# A nanobody against a Bacillaceae VOC family protein

The starting design is a 113-residue nanobody that sits against strands and loops of its target, a VOC family protein from Bacillaceae. All structures and binding changes here come from computer prediction, not from experiments.

Target sequence: MSKKIFTKVLQVGIVVDDVEAFVKKYEEDYGIGPWEVKFYNKENTKVHQEEKQFSIKVGFANLENVQFELIEPQDETSVYAKFLRENGPGLHHIALDTNNHDEVCQEMEKRGVPVIHSGESQRGTFTYLDLRKELGFIGEIYK

Starting nanobody: DVQLQASGGGSVQAGGSLRLSCVASQNISKFSRMGWYRQVPGSQRERVALILGKVIAYAGSVEGRFTISRDNAKNSIYLQMNNLKPEDSAVYYCRAIDEGSYWGQGTQVTVSS

Predicted starting complex, target first:
């Protein structure tokens, strides 16, 4: 293989309406766990030079080779809130490692792959690539 | 708030090894992501290794040669660098991410041919 764009699956991201309830079901009924629940307050992103803020409650379960991430939006403004309103709880993204975030973004733009969300936040830069037509899922990449 | 202190850099000949250490002032088990980055003058920092929970990933240019590890009891992460090449010369930075992004001060690695 002379060129690799995506090098490893890192995480499966799922949007839910009640992270505590889902964590309990995952762990008690399906044996997926243990979980750590965190609250990320006032995450900032820049969209067209405007800063936008949102808060999320997040559950993490670290399996041997992949992380599960459950995301509960705490307001109406985020891409997660929009997803939840439109789809209900469900698989939102697969996080993939890349050798170079910006180069991948340029290549995806060249191929006409839409960007659902891209932003700088307190926790760094991440991008959601709408790969549903190409690969059947939304891809997340980190800088 | 969180202090990260990187060390272990130095000069080595090509083919040699170095081990970098990064000690945190707080419990590292809380960080959702940790990693090592490197920077040469005039370029942006590039990620060379990542820990996300139990998942570990490497840049293609270092895979098979570098190993990231973590010791929660010592609040430390490490980067074992083997078979070093001149292009690995850079300032190396550790990074920890939770509610914020925290960087260590750099440690210089110089690989001579």
């Amino acid at each position: 293989m002379s060129k690799k764009i995506f090098t490893k699956v890192l995480q499966v991201g799922i949007v839910v309406d009640d992270v505590e309830a889902f964590v309990k079901k995952y762990e008690e009924d399906y044996g997926i766990g243990p979980w750590e629940v965190k609250f990320y307050n006032k995450e900032n992103t820049k969209v067209h030079q405007e800063e936008k803020q949102f808060s999320i409650k997040v559950g993490f379960a670290n399996l041997e080779n992949v992380q599960f991430e459950l995301i509960e939006p705490q307001d109406e403004t985020s891409v997660y809130a929009k997803f939840l309103r439109e789809n209900g709880p469900g698989l939102h993204h697969i996080a993939l490692d890349t050798n170079n975030h910006d180069e991948v973004c340029q290549e995806m733009e060249k191929r006409g792959v839409p960007v659902i969300h891209s932003g700088e936040s307190q926790r760094g830069t991440f991008t959601y690539l709408d790969l549903r037509k190409e690969l059947g899922f939304i891809g997340e990449i980190y800088k | 708030d969180v202090q990260l202190q990187a060390s272990g850099g130095g000069s080595v000949q090509a083919g040699g090894s170095l081990r970098l250490s990064c000690v945190a002032s707080q419990n590292i088990s809380k960080f959702s992501r940790m990693g090592w980055y490197r920077q040469v003058p005039g370029s942006q920092r590039e990620r060379v290794a990542l820990i996300l929970g139990k998942v570990i990933a490497y840049a293609g240019s270092v895979e098979g040669r570098f190993t990231i590890s973590r010791d929660n009891a010592k609040n430390s992460i490490y980067l074992q660098m083997n078979n070093l090449k001149p292009e690995d010369s850079a300032v190396y930075y550790c990074r920890a991410i939770d509610e914020g992004s925290y960087w260590g001060q750099g440690t210089q690695v110089t690989v001579s041919s």

Numbering runs sequentially along each chain, without an antibody scheme. The nanobody's CDR2 lies against target Leu10, Val66 and Gln67, while CDR1 and CDR3 reach target Lys38 and Arg123. Framework Arg47 forms a salt bridge with target Asp97. Each mutant is compared with the reference, the best design so far, and substitutions are always in the binder.

## CDR2 and its surroundings

V55R replaces a valine packed against target Lys8, Leu10, Asn65 and Val66. The result is a large predicted loss, with no reliable placement of the binder. A long, charged side chain probably fits poorly in this partly nonpolar spot beside a lysine.

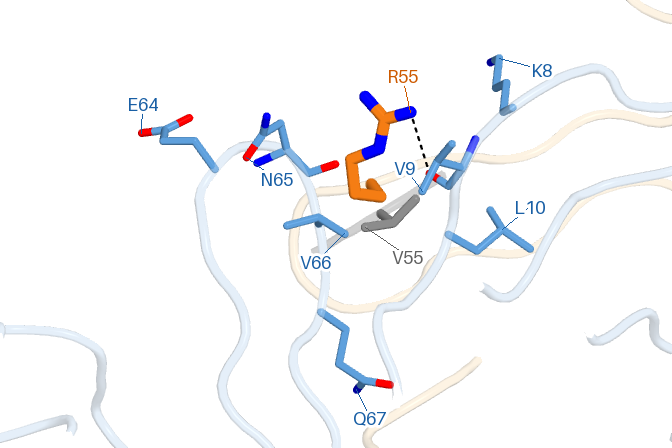
V55R near target Lys8, Leu10 and Val66, with the old side chain gray, the new one orange and target residues blue. In every panel, a dashed line is a polar contact in that particular model; the description keeps to bonds found in a majority of the models.

L52S/D98E changes a leucine resting on target Gln67 and Tyr142, and an aspartate that salt-bridges target Lys38 and hydrogen-bonds to its Tyr40. The predicted loss is large. No dependable pose emerges, and either substitution could be responsible.

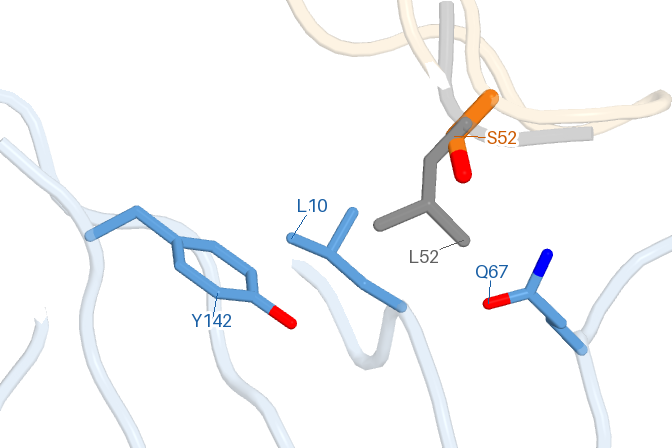
L52S laid onto the reference pose, beside target Leu10, Gln67 and Tyr142.

V55P/G100P alters the same valine and a glycine that only grazes target Gln122 and Arg123. A large loss is predicted. Pro55 keeps target Asn65 and Val66 but leaves Lys8 and Leu10, while Pro100 meets target Gln122. Either proline may restrict its loop unfavorably.

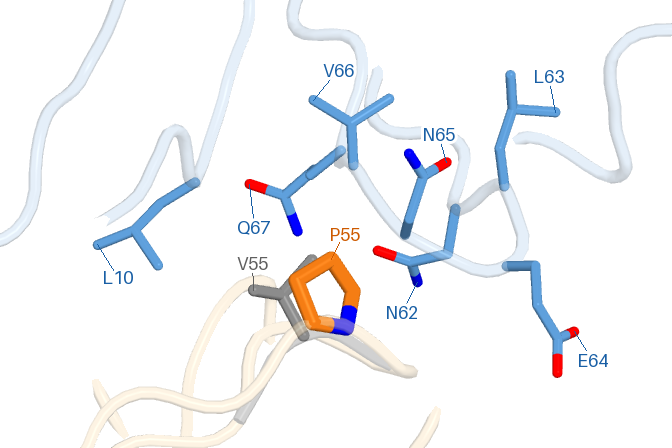
V55P near target Leu10, Asn65 and Val66.

A57I enlarges an alanine that lies against target Asp97. This brings a large predicted loss and an uncertain pose, suggesting little room for a branched hydrocarbon beside that carboxylate.

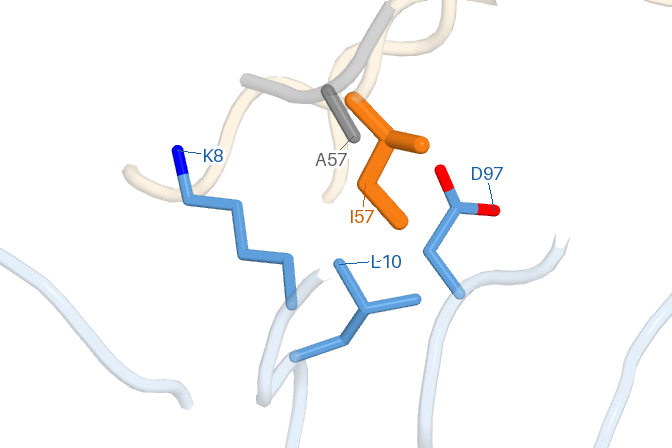
A57I laid onto the reference pose, near target Lys8, Leu10 and Asp97.

L52Q puts an amide in place of the leucine on target Gln67 and Tyr142. It gives a predicted gain and becomes the reference. Gln52 still packs on the tyrosine and now hydrogen-bonds to both residues, which plausibly outweighs contacts lost by binder Arg33 and Val55.

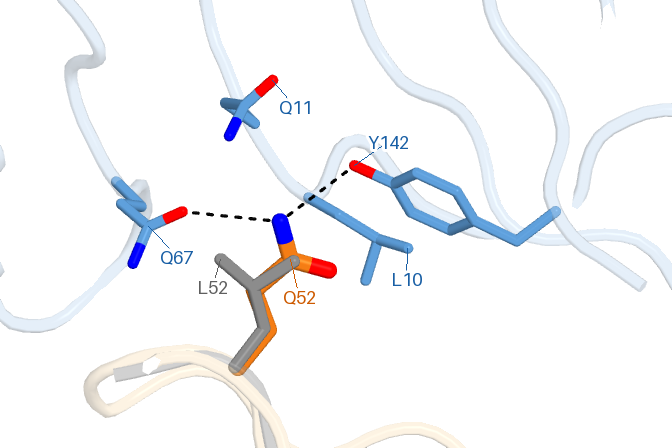
L52Q with target Gln67 and Tyr142.

V55I adds a carbon to the valine, which now touches target Lys8, Asn65 and Val66. The outcome is a predicted loss. Ile55 also reaches target Leu10, but binder Lys54 leaves target Leu63, so the extra bulk may displace the loop.

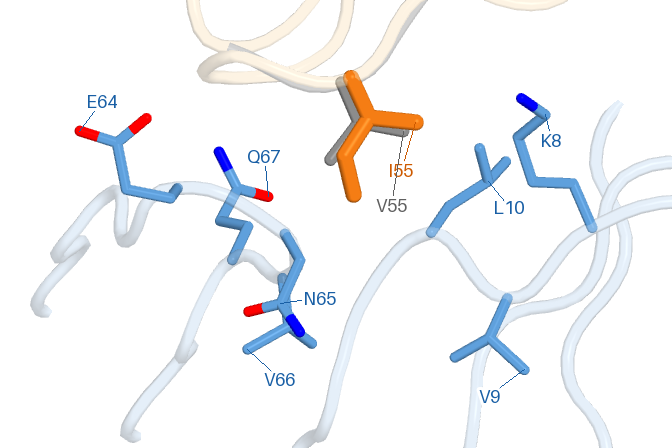
V55I among target Lys8, Leu10, Asn65 and Val66.

## CDR1 and the flanking loops

R33W/E99D replaces an arginine that lies on target Tyr142, close to the like charge of target Arg123, and shortens a glutamate resting on target Tyr40. The pair produces a large predicted loss. Trp33 turns to target Leu10 and Gln67, Asp99 hardly reaches the target, and binder Lys30 loses its backbone bond to target Lys38. Removing a possible repulsion evidently does not compensate for this rearrangement.

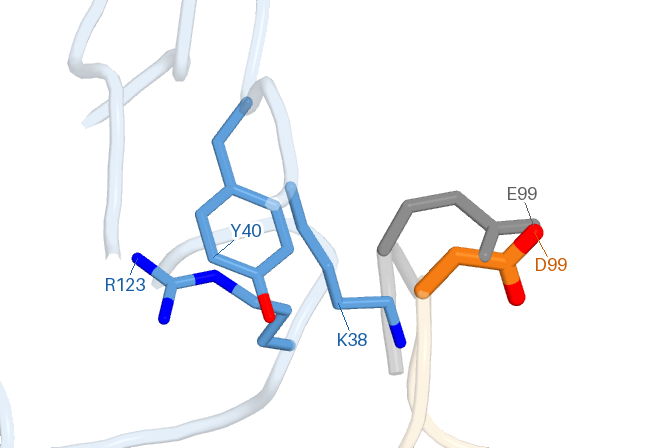
E99D near target Lys38, Tyr40 and Arg123.

S32L/Q52F changes a serine against target Phe60 and the glutamine bonded to target Gln67 and Tyr142. The predicted gain is large, and this mutant becomes the reference. Leu32 packs on target Phe60 and Arg123, with a backbone hydrogen bond to Gln67. Phe52 covers target Leu10, Gln67 and Tyr142, and binder Arg33 regains its bond to the backbone of target Arg123. Burying more nonpolar surface is a likely reason, though the two substitutions' shares are unknown.

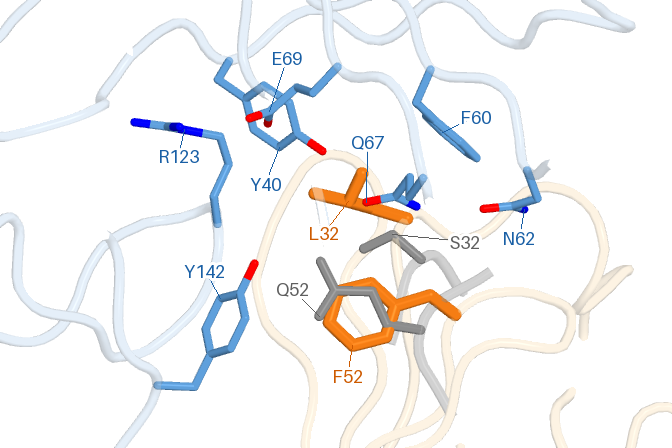
S32L/Q52F with target Phe60, Gln67, Arg123 and Tyr142.

Y58H/D98E alters a tyrosine at the fringe of target Asp97 and Thr98, and the aspartate paired with target Lys38. Here the prediction is a large loss. His58 stays peripheral, while Glu98 keeps the salt bridge but lacks the backbone bond to target Tyr40. Binder Leu32 also loses its bond to target Gln67, so preserving charge seems insufficient to preserve the fit.

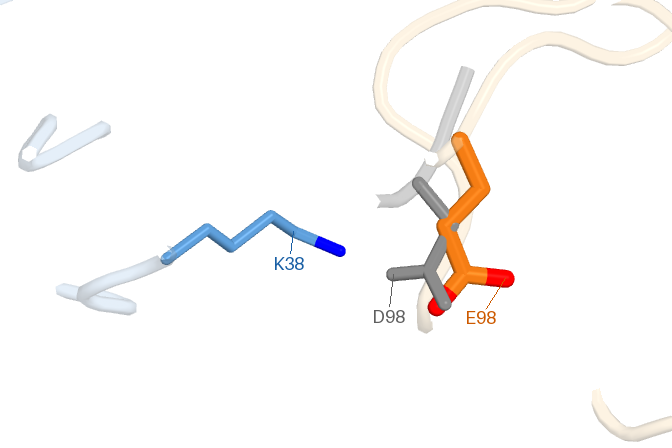
D98E beside target Lys38.

R95N removes an arginine that salt-bridges target Glu120, lies on its Gly124 and hydrogen-bonds to its Thr125. Predicted binding is essentially unchanged, and the reference stays. Asn95 makes no lasting contact, so the arginine's interactions may barely repay the cost of shedding water.

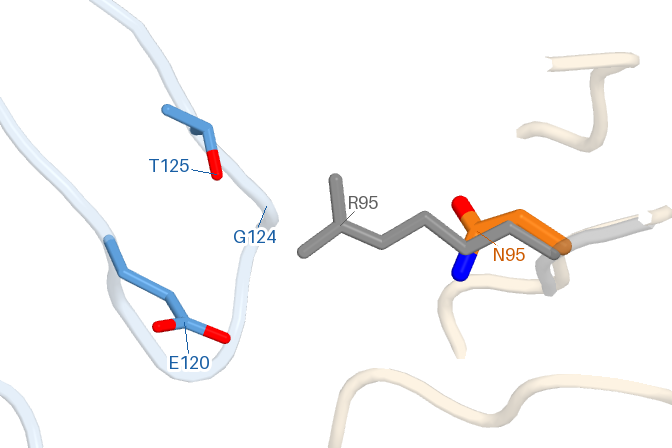
R95N near target Glu120, Gly124 and Thr125.

F31T/Y58H swaps a phenylalanine that only brushes target Phe60, along with the peripheral tyrosine. A large predicted loss follows. Neither new residue engages the target appreciably, and binder Leu32 and Arg33 lose contacts. One of the original rings may support the loops indirectly.

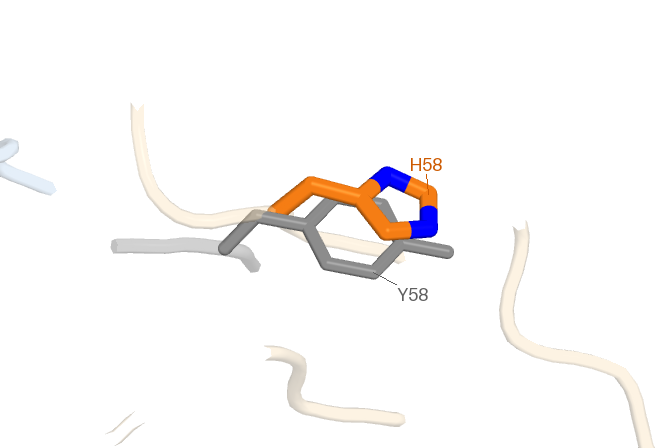
Y58H, with no target residue close enough to be drawn.

F31Y adds just a hydroxyl to that phenylalanine near target Phe60. The predicted loss is large, and the binder finds no convincing pose. Target contacts do not explain this, but Phe31 may need a nonpolar setting to shape CDR1.

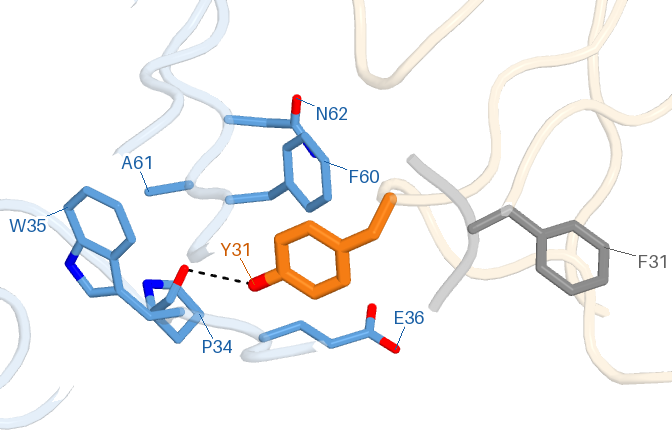
F31Y near target Trp35, Glu36 and Phe60.

R33K/D98E keeps both charges while changing the arginine on target Tyr142 and the Arg123 backbone, and the aspartate at target Lys38 and Tyr40. It yields a large predicted loss without a trustworthy pose. Side-chain geometry probably matters at one or both positions.

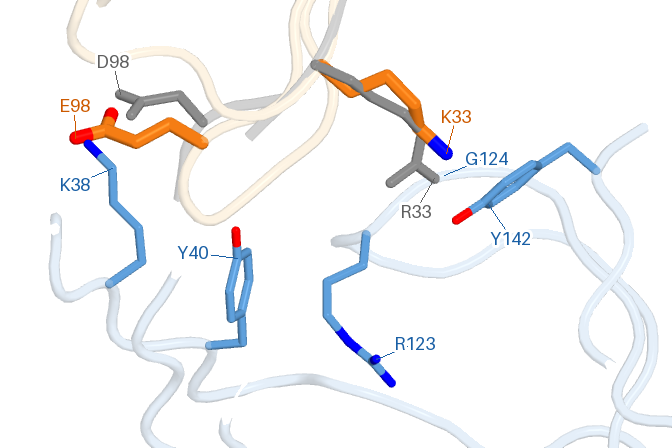
R33K/D98E laid onto the reference pose, near target Lys38, Tyr40, Arg123 and Tyr142.

## The CDR2 and CDR3 contact patches

L50P/V55I replaces a leucine on target Tyr142 and the valine on target Leu10, Asn65 and Val66. Together they cause a large predicted loss. Ile55 keeps those neighbors, but Pro50 makes no steady contact, and binder Arg47 and Gly60 lose hydrogen bonds. V55I was already unfavorable in an earlier reference, and proline may additionally distort the strand.

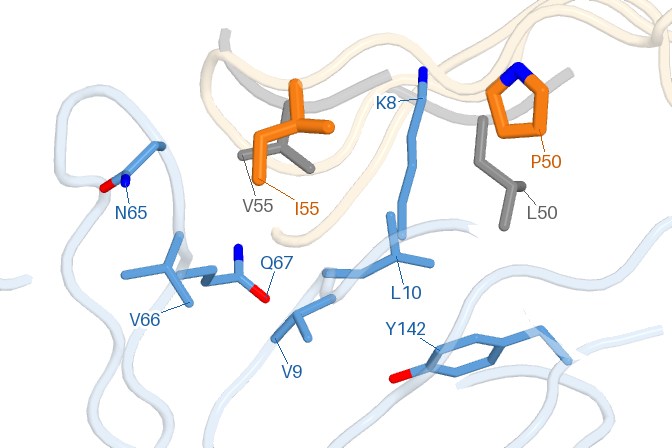
L50P/V55I near target Leu10, Val66 and Tyr142.

I97V trims an isoleucine packed against target Arg123. The model predicts a large loss. Val97 still touches the arginine, but binder Lys30, Leu32 and Gln44 lose contacts, hinting that the missing carbon helps seat the whole nanobody.

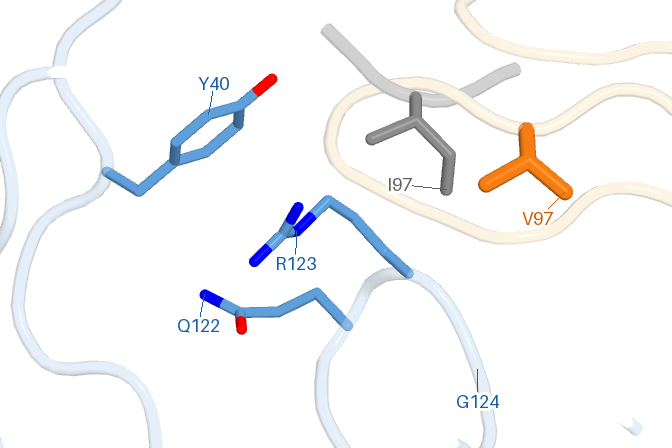
I97V with target Tyr40, Gln122 and Arg123.

E99S shortens a glutamate that now lies along target Lys38 and Phe39 and hydrogen-bonds to the latter's backbone. This is a large predicted loss. Ser99 merely skims target Tyr40 and Asn44, apparently too short to hold that strand.

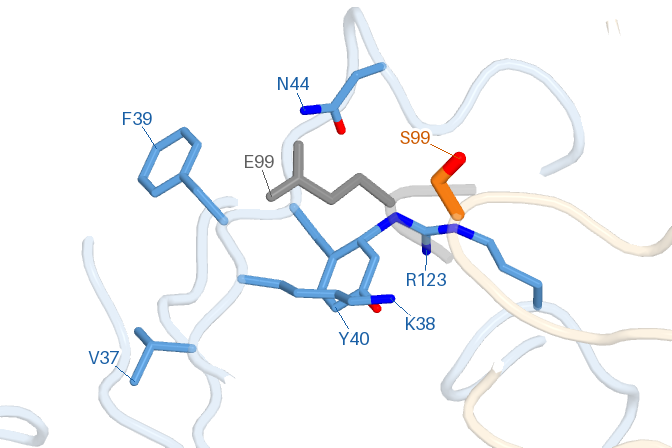
E99S near target Lys38, Phe39 and Tyr40.

R33T/E99S combines that substitution with removal of the arginine on target Tyr142 and Arg123. The predicted loss is again large, with no settled pose. Since E99S alone is so costly, little can be concluded about Thr33.

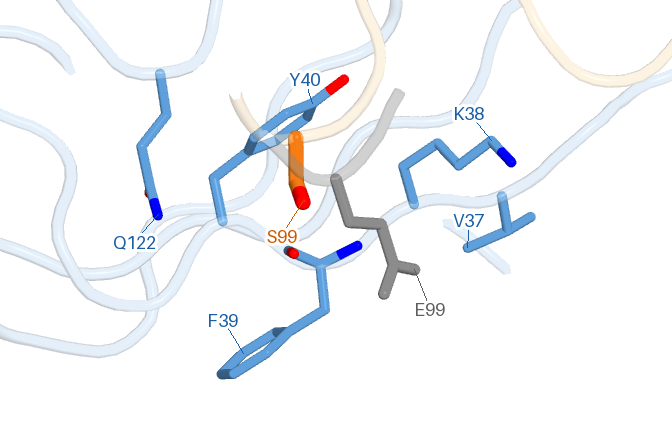
E99S laid onto the reference pose, beside target Lys38, Phe39 and Tyr40.

F52H exchanges the ring covering target Leu10, Gln67 and Tyr142 for a smaller, polar one. A large loss is predicted. His52 keeps those neighbors and hydrogen-bonds to Gln67, but binder Leu32 loses its contacts with target Gln67 and Arg123. Glutamine's earlier gain shows that polarity can be tolerated here, so histidine more likely fits poorly alongside Leu32.

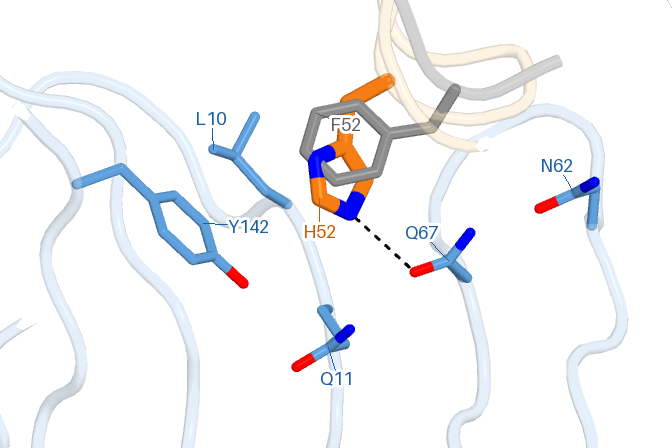
F52H with target Leu10, Gln67 and Tyr142.

## The interface as a whole

The best design carries S32L/L52F relative to the start, with position 52 reached by way of glutamine. It shows a large predicted gain over the starting nanobody, and its interface is modelled with confidence.

Final nanobody: DVQLQASGGGSVQAGGSLRLSCVASQNISKFLRMGWYRQVPGSQRERVALIFGKVIAYAGSVEGRFTISRDNAKNSIYLQMNNLKPEDSAVYYCRAIDEGSYWGQGTQVTVSS

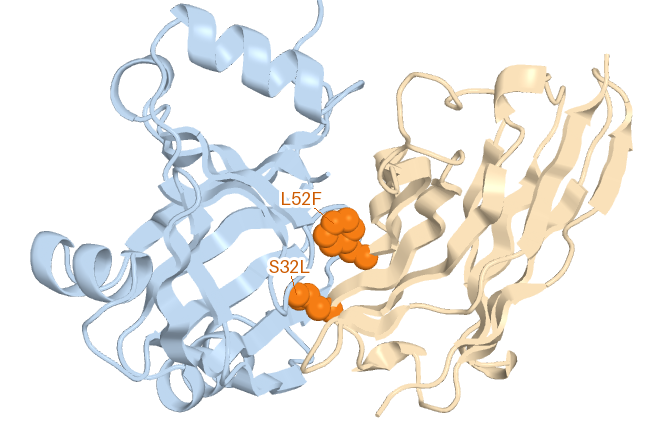
The final complex, with the target pale blue, the binder pale orange and the side chains that differ from the start as orange spheres.

The predictions favor hydrophobic cover across the target's Phe60, Leu10, Gln67 and Tyr142, supplied jointly by binder Leu32 and Phe52. Around this pair they favor compact side chains at binder Val55 and Ala57, a full-length isoleucine at 97 against target Arg123, and a long glutamate at 99 along target Lys38 and Phe39. Binder Phe31 is worth keeping despite its minimal contact. Binder Arg33 and Asp98 are also prudent to retain, although neither was changed alone, whereas the salt bridge from binder Arg95 appears dispensable.

The predictions argue against extra bulk at binder positions 55 and 57, shorter side chains at 97 and 99, tyrosine at 31 and histidine at 52. Prolines in the contact loops are suspect too, though tested only in combinations. On this surface, an added hydrogen bond or a conserved charge appears to count for less than a shape that leaves neighboring contacts intact.